Fitting a nanobody to an acyl carrier protein

The target, an acyl carrier protein from Actinomycetes, presented an awkward surface: a helix with small and nonpolar side chains, an acidic group among them, and loops bearing further charges. A binder had to cover the nonpolar parts without stranding charged groups away from water. The structures and outcomes that follow were computed, and remain plausible but untested predictions.

Target sequence: MTTEGIIEILTDMGVATDDIDDSSSMRETLGLDSTEMVELRLEIKEKYGVVLDFAAQPDFTVGELAALVSSGHTVRAE

Starting nanobody: EVQLVESGGGLVQAGGSLRLSCVASGISLIDEVLAWYRQPPGNERDWVATIYDTEKYYADSVKGRFTVSRDNAKNTLYLQMNSLEPEDTATYYCWDLLILIWGQGTLVTVSS

This is the structural model for those sequences.
Amino acid sequence: MTTEGIIEILTDMGVATDDIDDSSSMRETLGLDSTEMVELRLEIKEKYGVVLDFAAQPDFTVGELAALVSSGHTVRAE
Amino acid sequence: EVQLVESGGGLVQAGGSLRLSCVASGISLIDEVLAWYRQPPGNERDWVATIYDTEKYYADSVKGRFTVSRDNAKNTLYLQMNSLEPEDTATYYCWDLLILIWGQGTLVTVSS
């Protein structure tokens, strides 16, 4: 369920999603640029209430995003 | 102080198995989003696996060979590594995605 929501966001952003799996990373595999990463962060925050921290972790796999969204927690530095 | 401490690394022959442990102190792992990463010699850290509650996600290169798990009573994250290959040689780190803490790492060397 959660991976489907992440894929939907990517599709709406114009990313090709036909071959996405859990190990697909936003920057390395899918090639999102800086602007697209900011858009992804905003969409995930709006839809799921989860805030991504790109300073601490500059790239995320679909699996990592799914787990973060399922947790429902914003990153807590400390 | 919150700490994650990995252990269980060592030298193993190709085809062998190891189980890594990551013991947490100062925090309960129950509601955390946890991952294993690995850093091959001279390379960057690569994602291996992530776990939240019962949800588990794996890199393609380890799928079917590695299993991530958690023992809440022991406050410990595990990585069971089977069918090891020389390409699995790396320092393995546990990572908490919510509080942004790395462990110090445990070295796994797979010889052919």

Numbering ran sequentially along each chain, without an antibody scheme. Mutations always refer to the nanobody, and the residues they contacted belong to the target. Each mutant was compared with the baseline, the best design up to that point.

The first mutant was p.Asp31Tyr + p.Glu32His + p.Tyr52Arg + p.Tyr58Arg. In CDR1, Asp31 grazed His73 and Glu32 formed a salt bridge with Arg76; in CDR2, Tyr52 covered Ala67, Ser70 and Ser71, and Tyr58 brushed Ser23. It ranked far worse, with no reliable binding pose. Removing the salt bridge and placing a charge against uncharged helix residues were both possible causes.

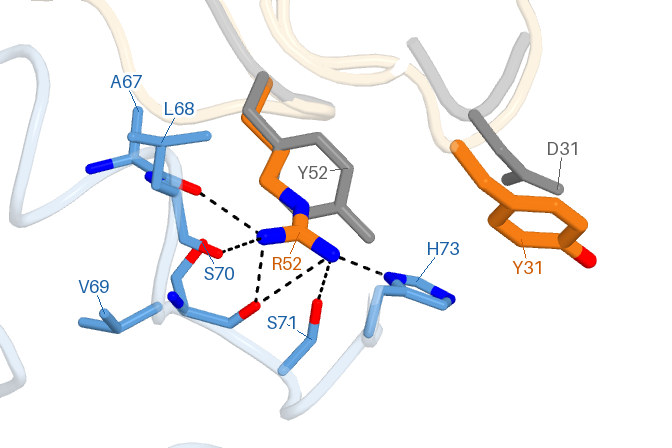
Mutations p.Tyr52Arg and p.Asp31Tyr near target Ala67, Ser70, Ser71 and His73, with old side chains gray, new ones orange and target residues blue. Dashes in these pictures mark polar contacts in a single prediction; the text goes by what most predictions agree on, which may be fewer bonds.

In p.Thr50Ile + p.Tyr58Phe, two CDR2 residues lost their hydroxyls: Thr50, which lay against Glu64, and the peripheral Tyr58. The predicted effect was neutral, and the baseline stood. Ile50 extended its contact to Gly63 and Ala67, while Phe58 skimmed Asp22. Hydrogen bonds lost elsewhere, to target Gln57 and Ser23, may have offset the added packing.

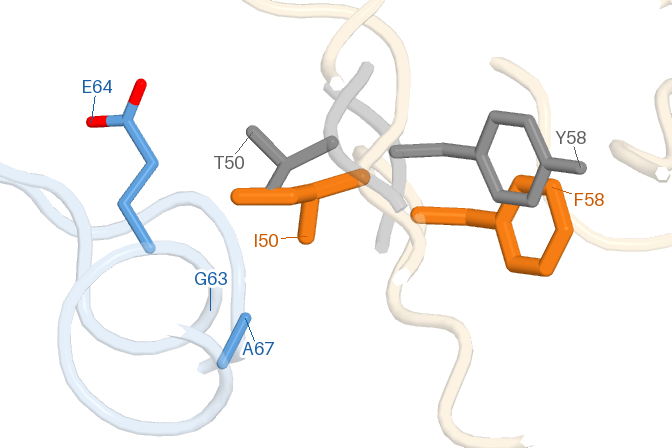
Mutations p.Thr50Ile and p.Tyr58Phe, with target Gly63, Glu64 and Ala67.

The combination p.Asp31Asn + p.Thr50Ser + p.Tyr52Lys + p.Leu97Val revisited three positions and shortened Leu97 of CDR3, which rested on Glu64 and Leu68. It was computed to be strongly unfavorable, and could not be docked with confidence. All four changes together left the cause uncertain, but positions 50, 52 and 97 plausibly offered the helix less suitable nonpolar cover.

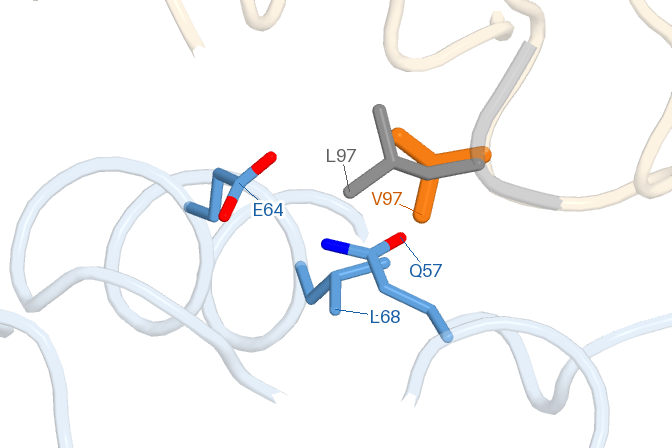
Mutation p.Leu97Val overlaid on the baseline pose, with target Gln57, Glu64 and Leu68.

Next came p.Ala35Ser + p.Thr50Val + p.Glu55Asp + p.Lys56Ile. Ala35 in CDR1 and Lys56 in CDR2 had no steady partners, Thr50 met Glu64, and Glu55 hydrogen-bonded to Ser70. Predicted affinity increased, and this mutant became the baseline. Ser35 gained a hydrogen bond to Glu64, Val50 lay across Gly63, Glu64 and Ala67, Asp55 kept the Ser70 bond, and Ile56 remained out of contact. A hydroxyl for the carboxylate and hydrocarbon for the helix probably suited the site, though neither contribution was isolated.

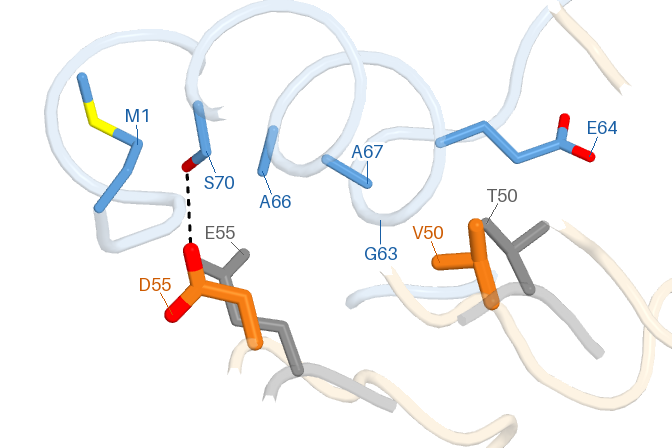
Mutations p.Thr50Val and p.Glu55Asp, with target Gly63, Glu64, Ala67 and Ser70.

Mutant p.Tyr57Asp + p.Leu97Tyr altered two well-connected residues. Tyr57 in CDR2 hydrogen-bonded to the Met1 backbone and touched Thr3, Asp22, Gly63, Ala66 and Ala67; Leu97 sat against Phe60, Glu64 and Leu68. The predicted effect was sharply negative, and no dependable pose emerged. Asp57 may have been repelled by target Asp22, and Tyr97 may have fitted the leucine's space poorly.

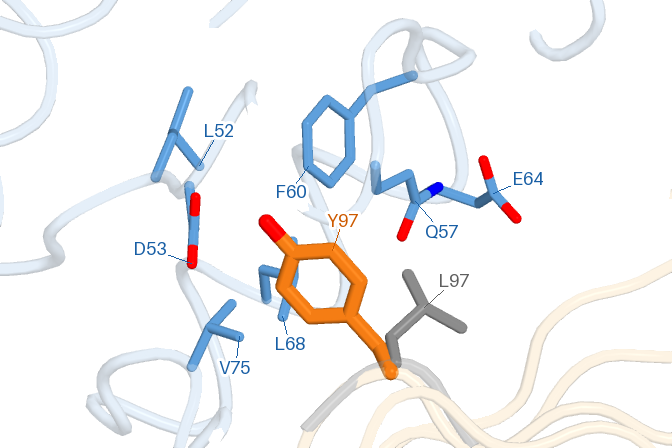
Mutation p.Leu97Tyr overlaid on the baseline pose, with target Phe60, Glu64 and Leu68.

With p.Ala59Leu + p.Leu100Pro, the changes fell on Ala59 in CDR2, just reaching Ser23, and Leu100 in CDR3, lying against Ala56, Val75 and Ala77. The pair was predicted to diminish binding greatly, leaving the orientation unresolved. Proline could have distorted CDR3, or the larger residue at 59 could have lacked room.

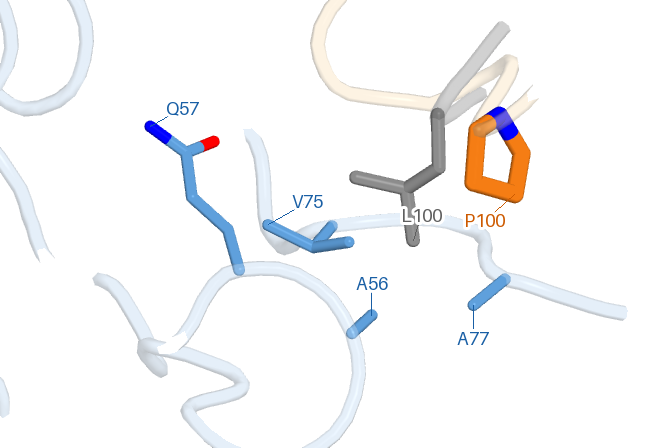
Mutation p.Leu100Pro overlaid on the baseline pose, with target Ala56, Val75 and Ala77.

The set p.Ser35Arg + p.Tyr52His + p.Ala59Asn + p.Leu97His replaced the hydrogen-bond partner of Glu64, the residue near Ser23, and the side chains covering Ala67 and Leu68. It ranked far worse and had no trustworthy pose. Although arginine complements glutamate in charge, it may have been too long here, and histidine was probably a poor substitute beside Phe60 and Leu68.

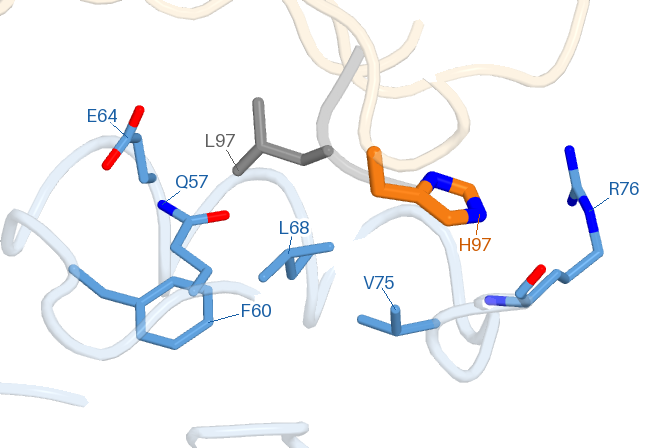
Mutation p.Leu97His overlaid on the baseline pose, with target Phe60, Glu64 and Leu68.

In p.Glu32Tyr + p.Val33Ile + p.Tyr57Trp + p.Ala59Gln, every side chain grew. Glu32 had paired with Arg76, Val33 in CDR1 had met Ala67 and Leu68, Tyr57 had spanned Gly63 to Ala67, and Ala59 had bordered Ser23. Predicted affinity decreased steeply, with no convincing complex. Crowding or the missing salt bridge might have been responsible.

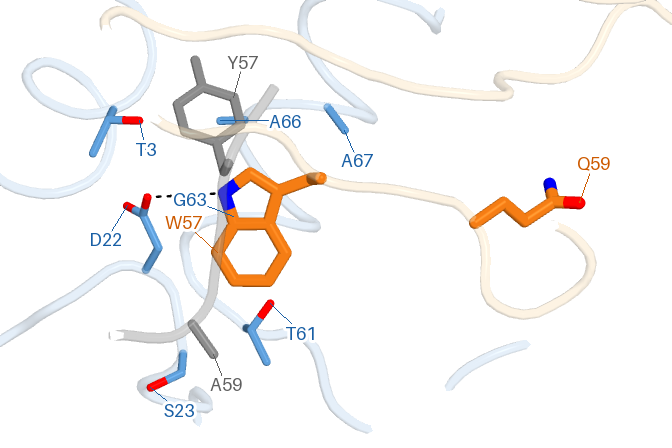
Mutations p.Tyr57Trp and p.Ala59Gln, with target Asp22, Ser23, Gly63 and Ala66.

The single mutation p.Tyr57Leu removed the ring from that broad patch, along with its hydrogen bond to Met1. It was predicted to boost binding and was carried forward. Leu57 touched only Met1 and Gly63, and nanobody Asp55 lost its bond to Ser70. The shrinking contacts did not explain the gain; perhaps a compact aliphatic group sat more comfortably over the glycine.

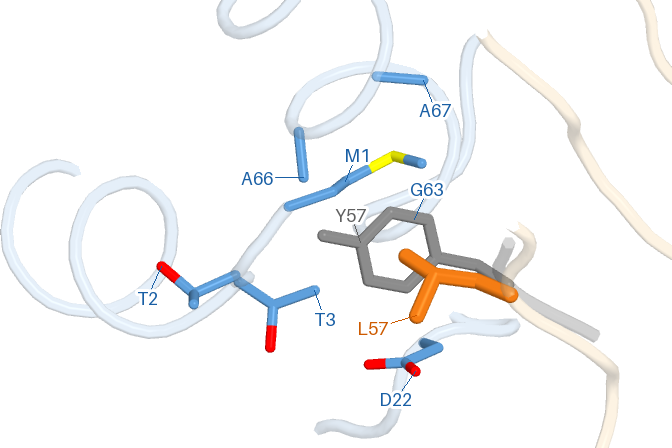
Mutation p.Tyr57Leu, with target Met1, Asp22, Gly63 and Ala67.

Mutant p.Asp55Glu + p.Leu57Phe + p.Ala59Glu + p.Ile99Leu followed. Asp55 and Leu57 both adjoined Met1, while Ala59 and CDR3's Ile99 lightly touched Ser23 and Arg76, respectively. It was computed to be highly unfavorable. Yet Glu55 bonded to Ser70, Phe57 reached Asp22, Gly63 and Ala66, and Glu59 and Leu99 closed on their partners. Nanobody Leu97 lost Phe60, suggesting that these gains came with a poorer fit elsewhere.

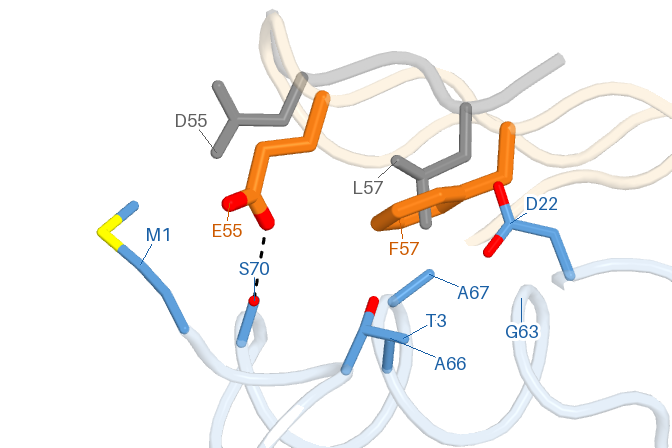
Mutations p.Leu57Phe and p.Asp55Glu, with target Met1, Asp22, Gly63 and Ser70.

The mutations p.Tyr52Trp + p.Leu57His + p.Leu98Phe + p.Ile99Val affected contacts with Ser70 and Ser71, Met1 and Gly63, His73, and Arg76, in that order. The predicted effect was negative. Trp52 added Ala67, His57 hydrogen-bonded to Asp22 but left Met1, Phe98 in CDR3 shifted to Leu68, and Val99 lost steady contact. The new bond apparently could not repay the packing surrendered.

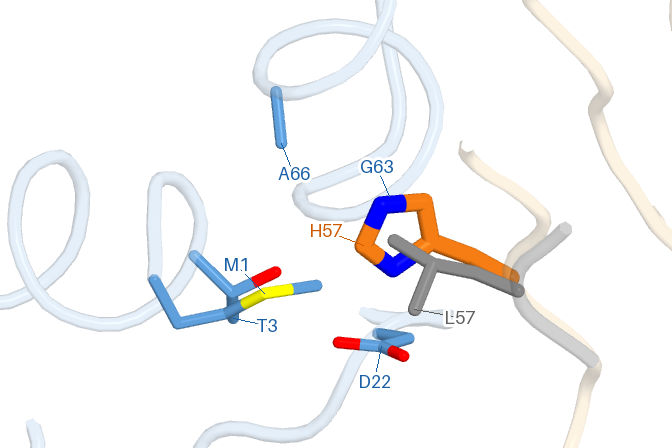
Mutation p.Leu57His, with target Met1, Asp22 and Gly63.

In p.Asp31Tyr + p.Leu57Asn + p.Trp95Tyr + p.Ile99Val, marginal contacts with His73 and Arg76 changed alongside Leu57, over Met1 and Gly63, and Trp95, which lay in CDR3 against Pro58 and Phe60. This mutant ranked worse. Tyr31 and Val99 stayed marginal, Asn57 bonded to the Gly63 backbone, and Tyr95 merely grazed Glu64. Uncovering Met1, Pro58 and Phe60 was a likely cost.

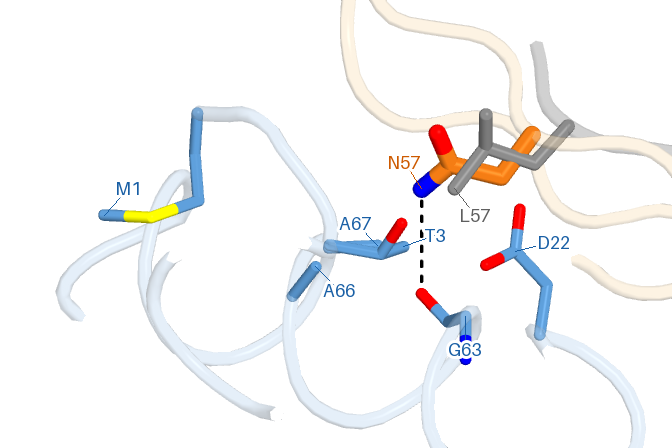
Mutation p.Leu57Asn, with target Met1 and Gly63.

The pair p.Tyr58Asp + p.Leu100Asn made two positions more polar. Tyr58 now had no steady partner, and Leu100 leaned on Pro58. The change was computed to be favorable, giving a new baseline. Asp58 made no lasting contact, and Asn100 only brushed Ala56 and Pro58. The contacts offered no explanation, though polar groups may have suited these edge positions.

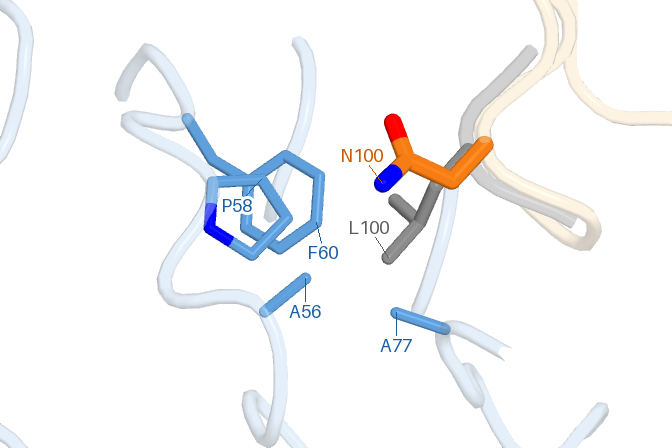
Mutation p.Leu100Asn, with target Ala56, Pro58 and Phe60.

Mutant p.Val33Leu + p.Val50Asn changed the valines flanking target Ala67, which also touched Leu68 and Glu64, respectively. Predicted affinity decreased drastically, and the pose became uncertain. An amide at 50 may have been poorly satisfied against the helix, although the change at 33 could not be excluded.

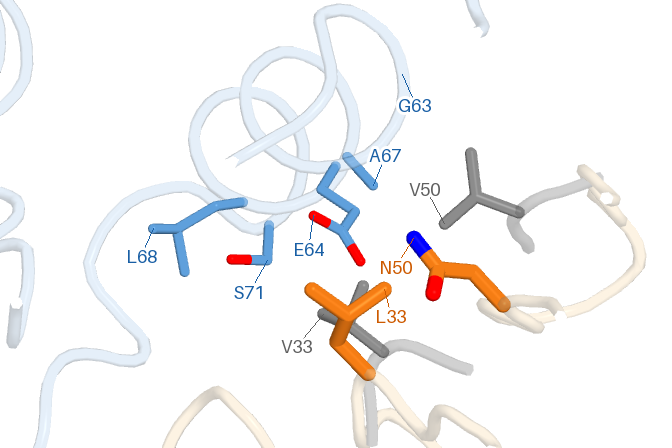
Mutations p.Val33Leu and p.Val50Asn, with target Glu64, Ala67 and Leu68.

In p.Leu57Thr + p.Leu98Phe, one replaced leucine had covered Met1 and Gly63, and the other His73. The mutant ranked far worse. Phe98 retained His73, but Thr57 touched only Asp22, and nanobody Asp55 also left Met1. Weakened packing around the target's N terminus seemed the likelier cause.

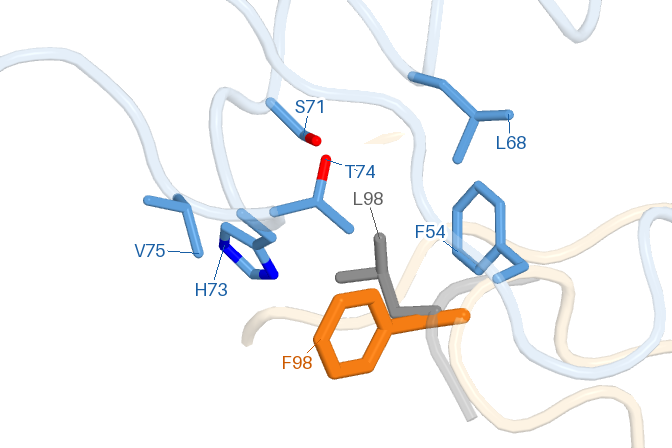
Mutation p.Leu98Phe, with target Leu68, Ser71 and His73.

Alone, p.Asn100Gly deleted a side chain that only skimmed Ala56 and Pro58. It was predicted to diminish binding. Gly100 remained near Ala56, but nanobody Trp95 moved from Pro58, Phe60 and Glu64 to Gln57. Glycine may have loosened CDR3, displacing a residue several positions away.

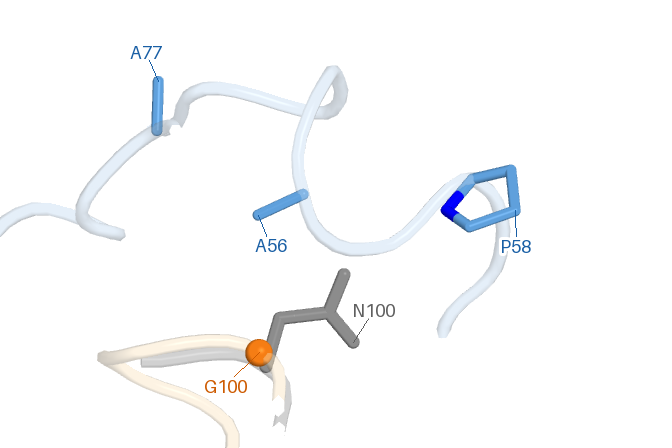
Mutation p.Asn100Gly, with target Ala56, Pro58 and Ala77.

Mutant p.Val33Tyr + p.Asn100Ser enlarged the residue over Ala67 and Leu68 and shortened the one beside Ala56 and Pro58. Its predicted effect was negative. Tyr33 added Val75 and a hydrogen bond to Ser71, while Ser100 just reached Pro58. However, nanobody Tyr52 lost Ser70 and Leu98 lost His73, perhaps because the new ring displaced them.

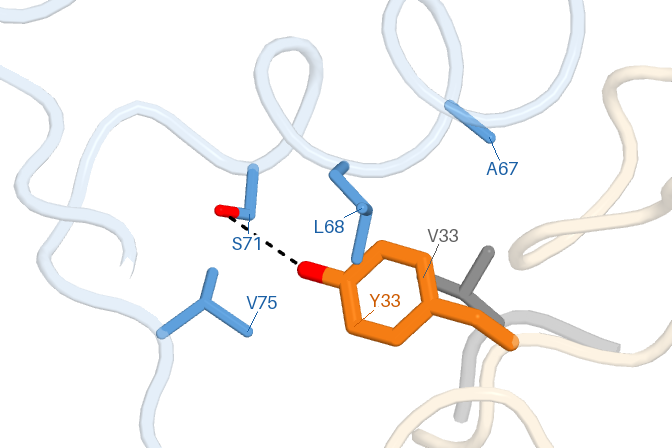
Mutation p.Val33Tyr, with target Ala67, Leu68, Ser71 and Val75.

The best design therefore carried p.Ala35Ser + p.Thr50Val + p.Glu55Asp + p.Lys56Ile + p.Tyr57Leu + p.Tyr58Asp + p.Leu100Asn. It ranked far better than the start, and its interface was modelled with confidence.

Final nanobody: EVQLVESGGGLVQAGGSLRLSCVASGISLIDEVLSWYRQPPGNERDWVAVIYDTDILDADSVKGRFTVSRDNAKNTLYLQMNSLEPEDTATYYCWDLLINIWGQGTLVTVSS

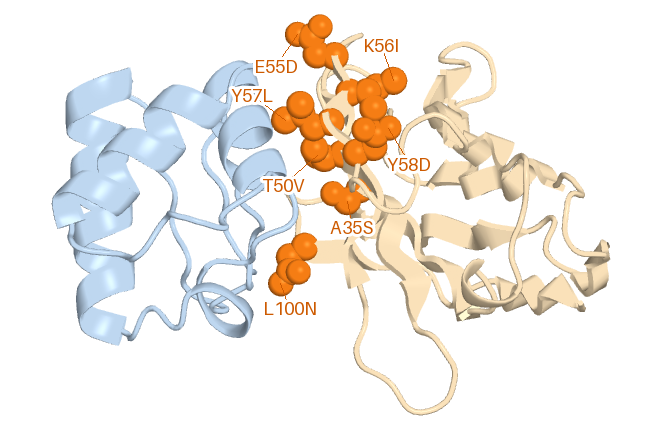
The final complex, with the target pale blue, the nanobody pale orange and side chains differing from the start as orange spheres.

The predictions favored modest aliphatic side chains along the target helix: nanobody Val33, Val50 and Leu97 around Glu64, Ala67 and Leu68, and Leu57 over Gly63 and Met1. Target Glu64 took hydrogen bonds from Ser35 and framework Tyr37. Aromatic residues covered the flanks, with framework Trp47 against Asp22, Ser23 and Thr61, Tyr52 against Ser70 and Ser71, and Trp95 against Pro58 and Phe60. Nanobody Asp55 bonded to the Met1 backbone, Leu98 covered His73, and polar residues suited positions 58 and 100.

The predictions disfavored glycine at 100 and ranked leucine above tyrosine at 57. Less certainly, because the mutations came in groups, they argued against positive charge at 52, polar replacements at 57, enlarging Val33 or Ala59, and replacing Leu97. Additional contacts were no guarantee of better predicted binding, especially where existing nonpolar packing was lost.